The starting design is a nanobody that has no well-defined position on its target, an SCP2 sterol-binding domain-containing protein from Chloroflexota. Nothing here is measured in a lab: every structure and every outcome comes from computation.

Target sequence: MPTIKQLFEWMPQYANEAAIQGVTKTIQFNVTGDDEGQYYIQVADGKVDTGEGAIENPDATITTPADVWLQITSGQLNGAVAYMTGKFKATGDLTVLMAMQNWFNMPGG

Starting nanobody: QVQLVESGGGLVQAGGSLRLSCAASGSVTSSHSMGWYRQAPGKQRELVAAINGDGTIYYADSVKGRFTLSRDNAKNTVYLQMNSLKPEDTAVYYCNVGWMGRYWGQGTQVTVSS

Numbering runs sequentially along each chain, not by an antibody scheme, and all replacements are in the binder.

The first trial replaces H with T at position 32 in CDR1, where the histidine has no assignable contacts. The variant is predicted to associate less readily than the start, which remains the best design so far. It too is unplaced, so contacts cannot explain the difference.

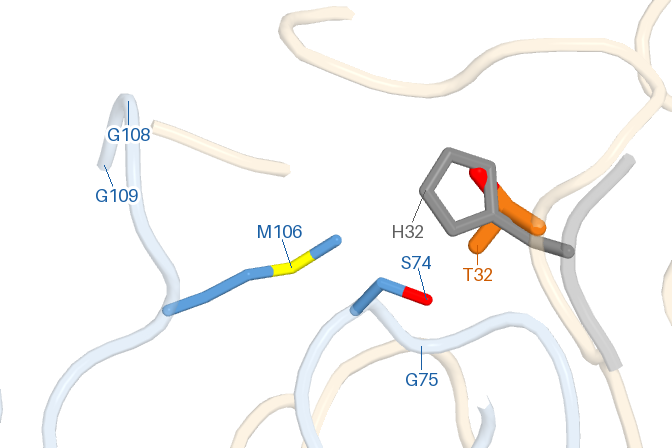
H to T at position 32 near target S74, G75 and M106, with the old side chain gray, the new one orange and target residues blue. Dashes in these pictures mark polar contacts in a single prediction; the text follows the consensus of the predictions, so the two can differ.

Trial 2 changes G to A at position 98 and R to L at position 102, both in the still unplaced CDR3. Carrying these, the binder is predicted to bind better, and both are kept. A pose emerges: A98 grazes target G75 and N78, while L102 lies against target Q101 and shares a backbone hydrogen bond with it. Alanine may stiffen the loop and leucine may offer a better packing surface, but their contributions cannot be separated.

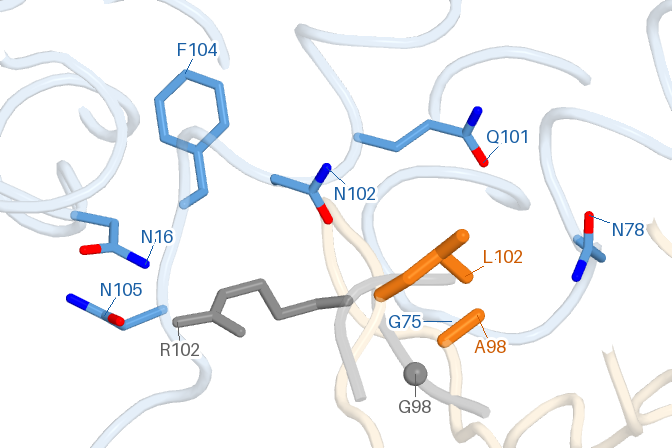
G to A at position 98 and R to L at position 102, near target G75, N78 and Q101.

Trial 3 is Y to L at position 58 in CDR2, where the ring rests on target V81, M84 and T85. Predicted binding is badly impaired, and tyrosine stays. The pose becomes uncertain, suggesting that this largely nonpolar helical patch needs a closer fit than a branched leucine gives.

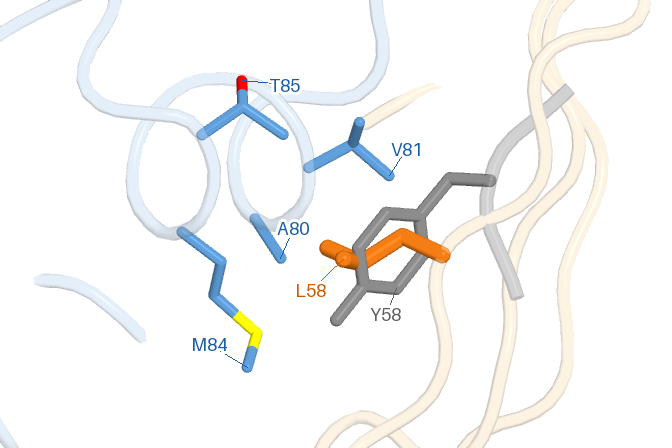
Y to L at position 58, beside target V81, M84 and T85.

Trial 4 combines S to G at position 33, A to S at position 50 and Y to F at position 103. In CDR1, S33 pairs its backbone with target G75 and contacts L77 and N78. In CDR2, A50 also meets target N78, while in CDR3, Y103 lies along target N105 and M106 and hydrogen-bonds to their backbone. Modelled binding is sharply reduced, so none is kept. Placement is lost, perhaps through a looser CDR1, added polarity or the missing tyrosine hydroxyl.

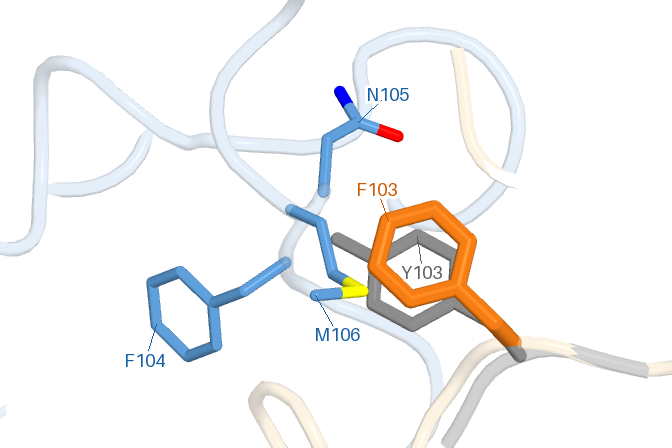
Y to F at position 103, beside target F104, N105 and M106.

Trial 5 pairs N to G at position 52 with Y to W at position 58. N52, in CDR2, touches target L77 and hydrogen-bonds to the N78 backbone, and Y58 covers the V81 patch. The binder is expected to hold the target far less firmly than the best design so far, which stands. No reliable pose remains. Glycine cannot supply the side-chain bond, and tryptophan may be too broad for the patch.

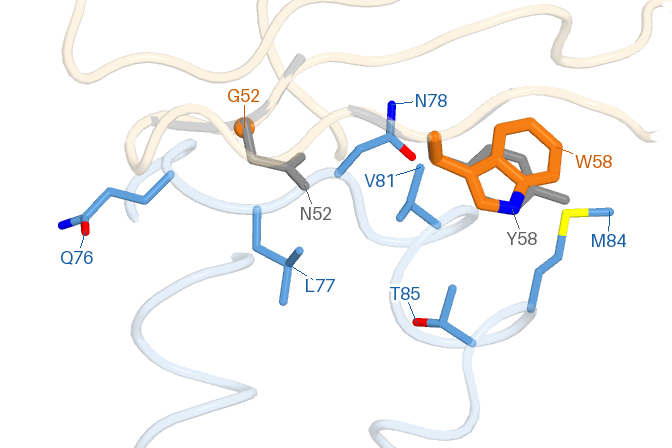
N to G at position 52 and Y to W at position 58, near target L77, N78, V81 and M84.

Trial 6 makes G to L at position 101, a CDR3 residue that just brushes target Q101, and Y to V at position 103, the partner of target N105 and M106. The variant is predicted to associate less readily and is dropped. Its position is unresolved; leucine could restrict the loop, and valine has neither the tyrosine's reach nor its hydroxyl.

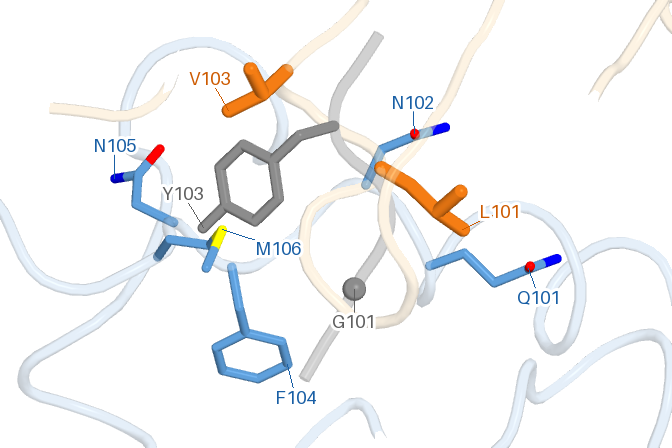
G to L at position 101 and Y to V at position 103, near target Q101, N105 and M106.

Trial 7 tries L to F at position 102, against target Q101, with Y to F at position 103, along target N105 and M106. The binder is predicted to bind worse, and both are discarded. It no longer docks convincingly, which could reflect extra bulk at 102 or the lost hydroxyl at 103.

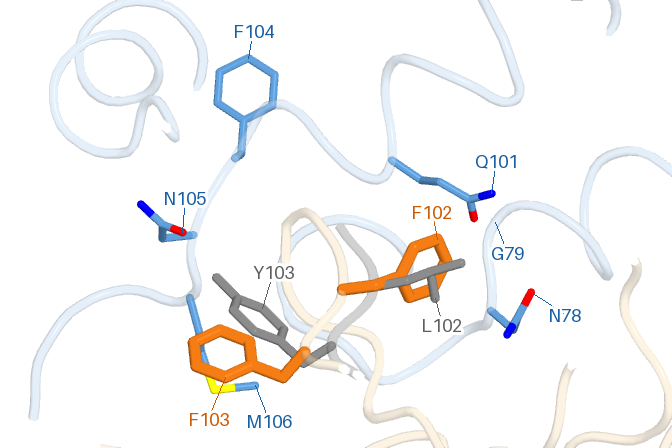
L to F at position 102 and Y to F at position 103, near target Q101, N105 and M106.

Trial 8 is S to V at position 33, which sits against the target loop from G75 to N78. Predicted binding is severely impaired, so serine stays. The pose dissolves, and I suspect the backbone pairing with target G75 is best served by a small, unbranched side chain.

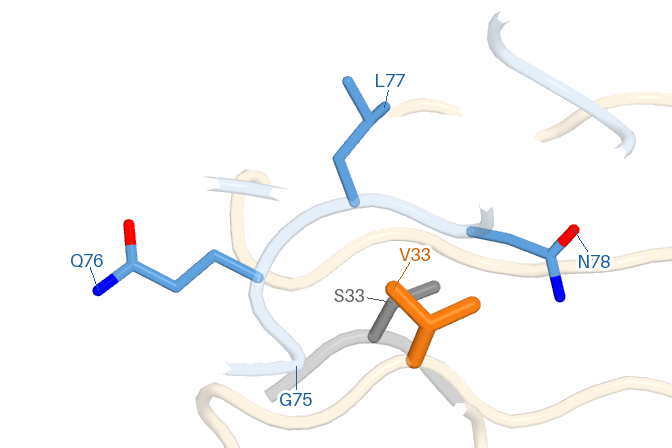
S to V at position 33, beside target G75, L77 and N78.

Trial 9 isolates Y to F at position 103, where the tyrosine bonds to the backbone of target N105 and M106. Computed binding is reduced, and tyrosine is retained. Removing only the hydroxyl leaves the binder unplaced, so hydrogen bonding probably matters here in this arrangement of CDR3.

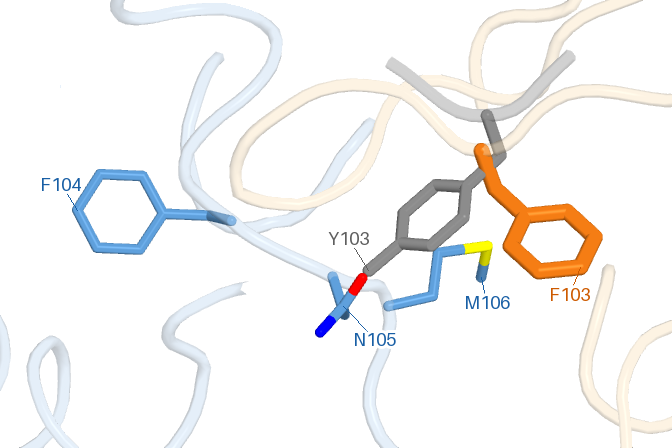
Y to F at position 103 alone, near target N105 and M106.

Trial 10 changes G to E at position 101, in light contact with target Q101. The binder is expected to hold the target less firmly, and glycine stays. The pose is again uncertain. With so little contact to lose, the cause may be the loop's need for glycine's backbone freedom.

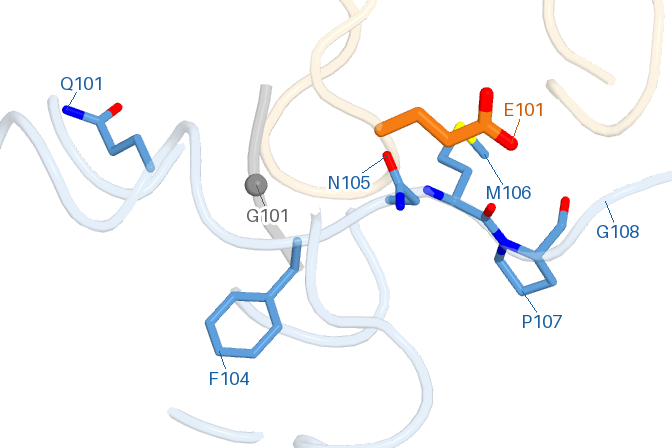
E replacing G at position 101, near target Q101, F104 and M106.

Trial 11 is M to R at position 100 in CDR3. The methionine nestles against target M11, Y14, T73 and F104 and pairs its backbone with T73. The variant is predicted to associate far more readily and becomes the best design so far. R100 hydrogen-bonds to the backbone of target M106, and the pose shifts. Framework Y37 now bonds to target N78 and touches M98, and the binder's A98 meets target Q101. Meanwhile V2 and H32 leave target M106, and W99 leaves target Y14. A charged arginine is ill suited to the methionine's largely nonpolar site, so it may favor a new register for the loop, with the gain spread across the interface.

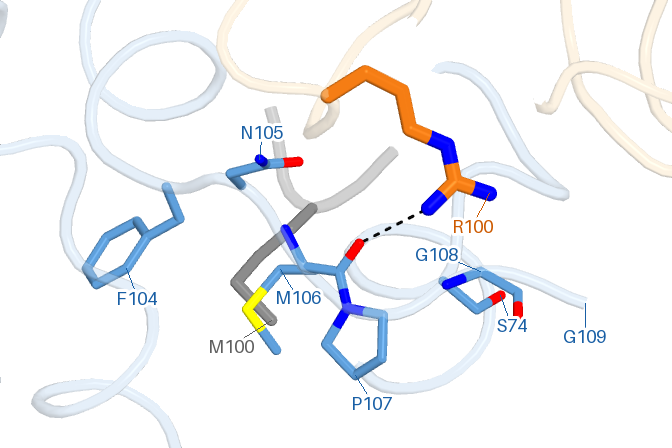
M to R at position 100, near target F104, N105 and M106.

Trial 12 combines N to D at position 52, by target L77 and N78, with W to F at position 99 in CDR3. W99 now fills a pocket lined by target M11, W69, I72, T73, M100, Q101, F104 and M106, with backbone bonds to Q101 and M106. The binder is predicted to bind much worse, and neither is kept. Docking is unresolved. Phenylalanine may underfill the pocket, while aspartate adds charge and loses the amide's hydrogen-bond donor.

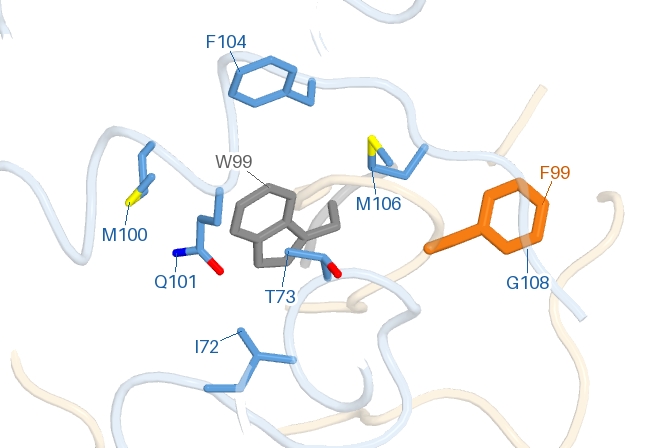
W to F at position 99, among target I72, T73, F104 and M106.

Trial 13 makes S to T at position 31, G to V at position 53 and Y to S at position 103. S31, in CDR1, skims target G75 and Q76, and G53, in CDR2, pairs its backbone with target Q76. Since the shift, Y103 has rested on target A19, bonding to the A18 and A19 backbone. Predicted binding is improved, and all three carry forward. T31 skims target S74 and G75, V53 keeps the backbone bond and adds packing against Q76, and S103 has no lasting contact. L102 gains a backbone bond to target N102, while R100 loses its bond to M106. The valine's packing is a plausible benefit, though not isolated, and the tyrosine seems dispensable in this pose.

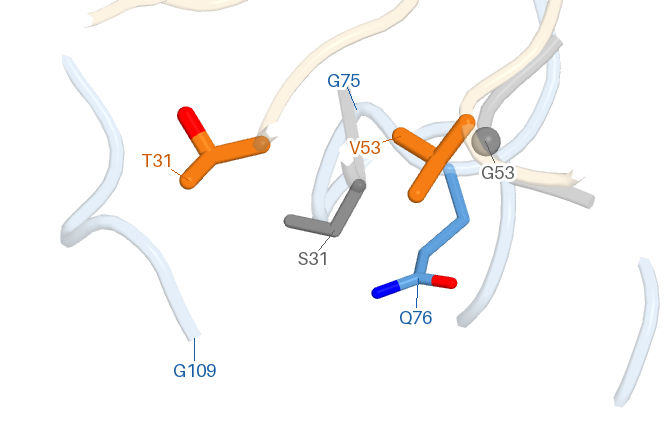
S to T at position 31 and G to V at position 53, near target G75 and Q76.

Trial 14 changes R to T at position 100 and L to I at position 102, whose backbones bond to target F104 and N102 respectively. Modelled binding is greatly reduced, and both are rejected. The binder loses its place, possibly because side chains that branch close to the backbone disfavor the loop shape these bonds require.

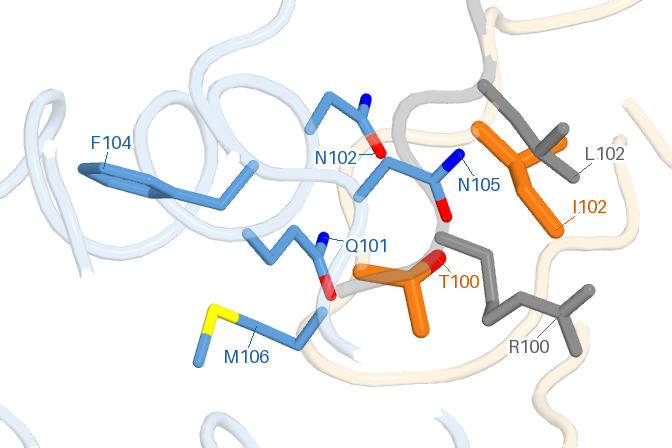
R to T at position 100 and L to I at position 102, near target N102 and F104.

Trial 15 tries G to L at position 35 and G to Y at position 101. G35, in CDR1, lies at the edge of target N78, and the G101 backbone now bonds to target N16 and F104. The binder is expected to hold the target much less firmly, so both glycines stay. No settled pose is found, and either bulky side chain could crowd a close approach.

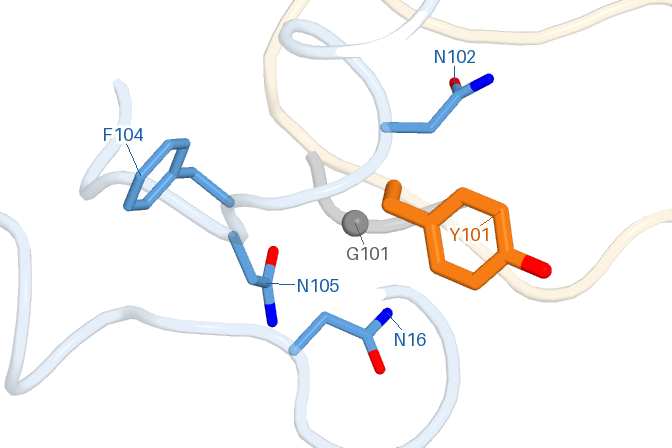
G to Y at position 101, near target N16, N102 and F104.

Trial 16 combines G to E at position 35 and A to G at position 50, both next to target N78, with G to L at position 101, by target N16 and F104. The variant is predicted to associate far less readily and is set aside. Its placement is unreliable. Glutamate may bury a charge, glycine gives up a methyl contact, and leucine may strain CDR3.

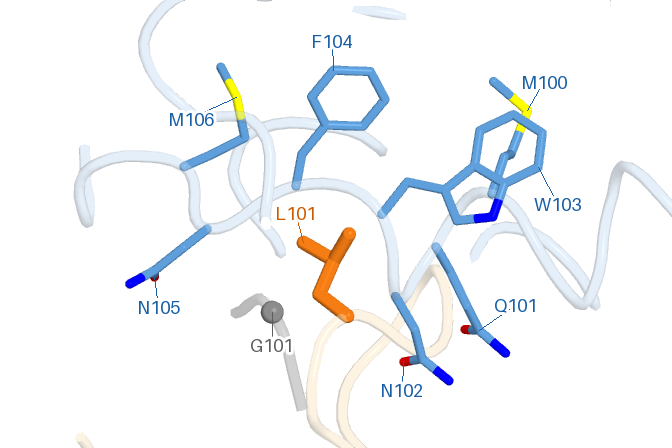
G to L at position 101, near target Q101, N102 and F104.

Trial 17 makes T to Q at position 31, A to N at position 50 and W to V at position 99. The old residues respectively skim target S74 and G75, touch N78 and fill the pocket. The binder is predicted to bind far worse, and none is kept. The pose shifts: Q31 brushes target G75 and Q76, N50 contacts N78 and V81, and V99 only grazes G108 and G109. S33 and A98 gain contacts with target G75, but H32 loses its own, S33 leaves target N78 and Y37 leaves target M98. Tryptophan's departure from the pocket is the likeliest cost, though it is not tested alone.

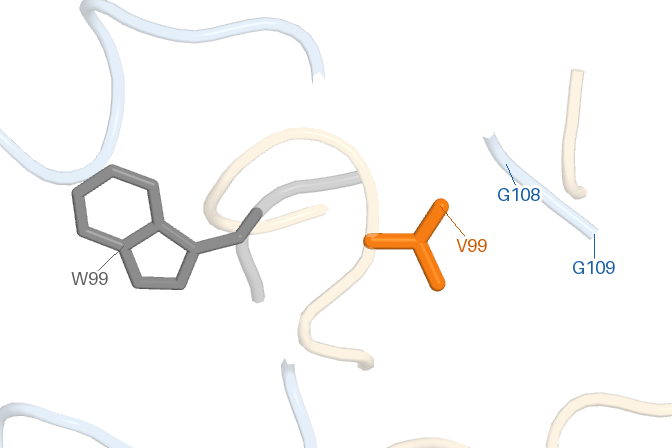
W to V at position 99, with target G108 and G109.

Trial 18 is N to Y at position 52, where the amide sits against target L77 and bonds to the N78 backbone. Predicted binding is heavily impaired, so asparagine stays. The pose is lost, suggesting that a ring cannot stand in for a short amide aimed at the target's main chain.

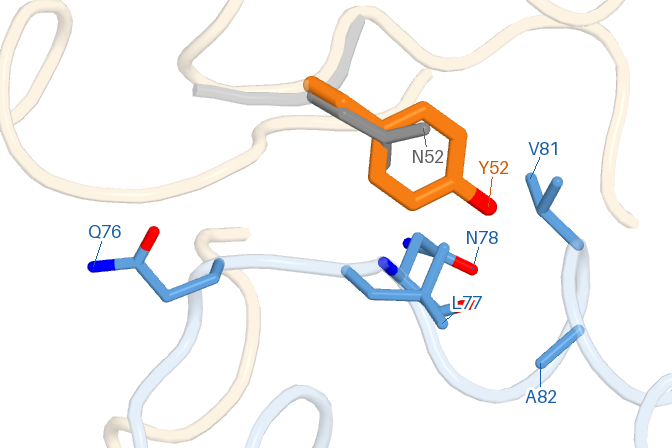
N to Y at position 52, beside target Q76, L77 and N78.

Trial 19 pairs N to I at position 52, at that same loop, with W to T at position 99, in the pocket. Computed binding is steeply reduced, and neither is adopted. The binder cannot be placed with confidence. Isoleucine has no side-chain hydrogen bond to offer, and threonine is probably too small and polar for the pocket.

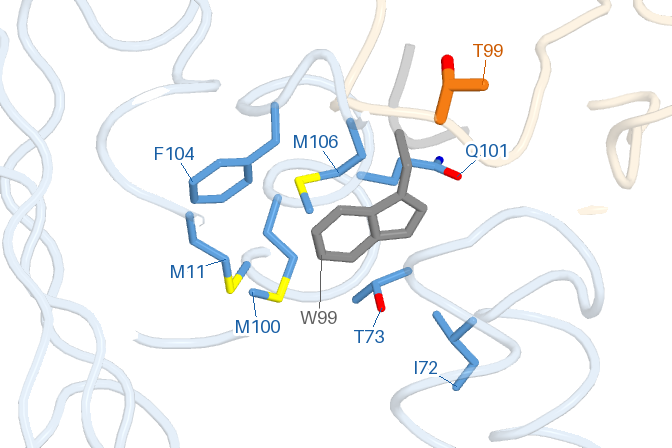
W to T at position 99, among target M11, I72, F104 and M106.

The best design overall comes from trial 13 and carries T31, V53, A98, R100, L102 and S103. It is predicted to bind far better than the start, although its modelled interface is only moderately confident.

Final nanobody: QVQLVESGGGLVQAGGSLRLSCAASGSVTSTHSMGWYRQAPGKQRELVAAINVDGTIYYADSVKGRFTLSRDNAKNTVYLQMNSLKPEDTAVYYCNVAWRGLSWGQGTQVTVSS

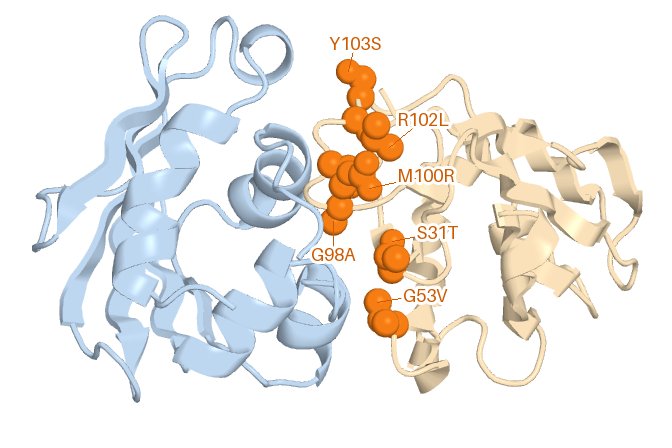
The whole final complex, with the target pale blue, the binder pale orange and side chains that differ from the start as orange spheres.

For this target, the predictions favor a large aromatic, W99, in the pocket around target M11, W69, I72, F104 and M106. Every smaller residue tried there fares badly, though always alongside other replacements. They also favor a CDR3 whose backbone can bond along target Q101 to M106, with arginine at 100, the clearest single gain, glycine at 101 and leucine at 102. Position 103 needs its tyrosine hydroxyl only in the earlier pose.

Along the target loop from G75 to N78, the predictions favor small or precisely placed groups: serine at 33, asparagine at 52, and probably glycine at 35 and alanine at 50, with room for valine at 53. Y58 covers target V81, M84 and T85, while framework L47 meets target A80 and V81, and framework Y37 and W104 meet target M98. The replacements to avoid, by these predictions, are those that add a side chain at 101, crowd 33 or 35, remove the amide at 52, swap the ring at 58 or shrink the tryptophan at 99.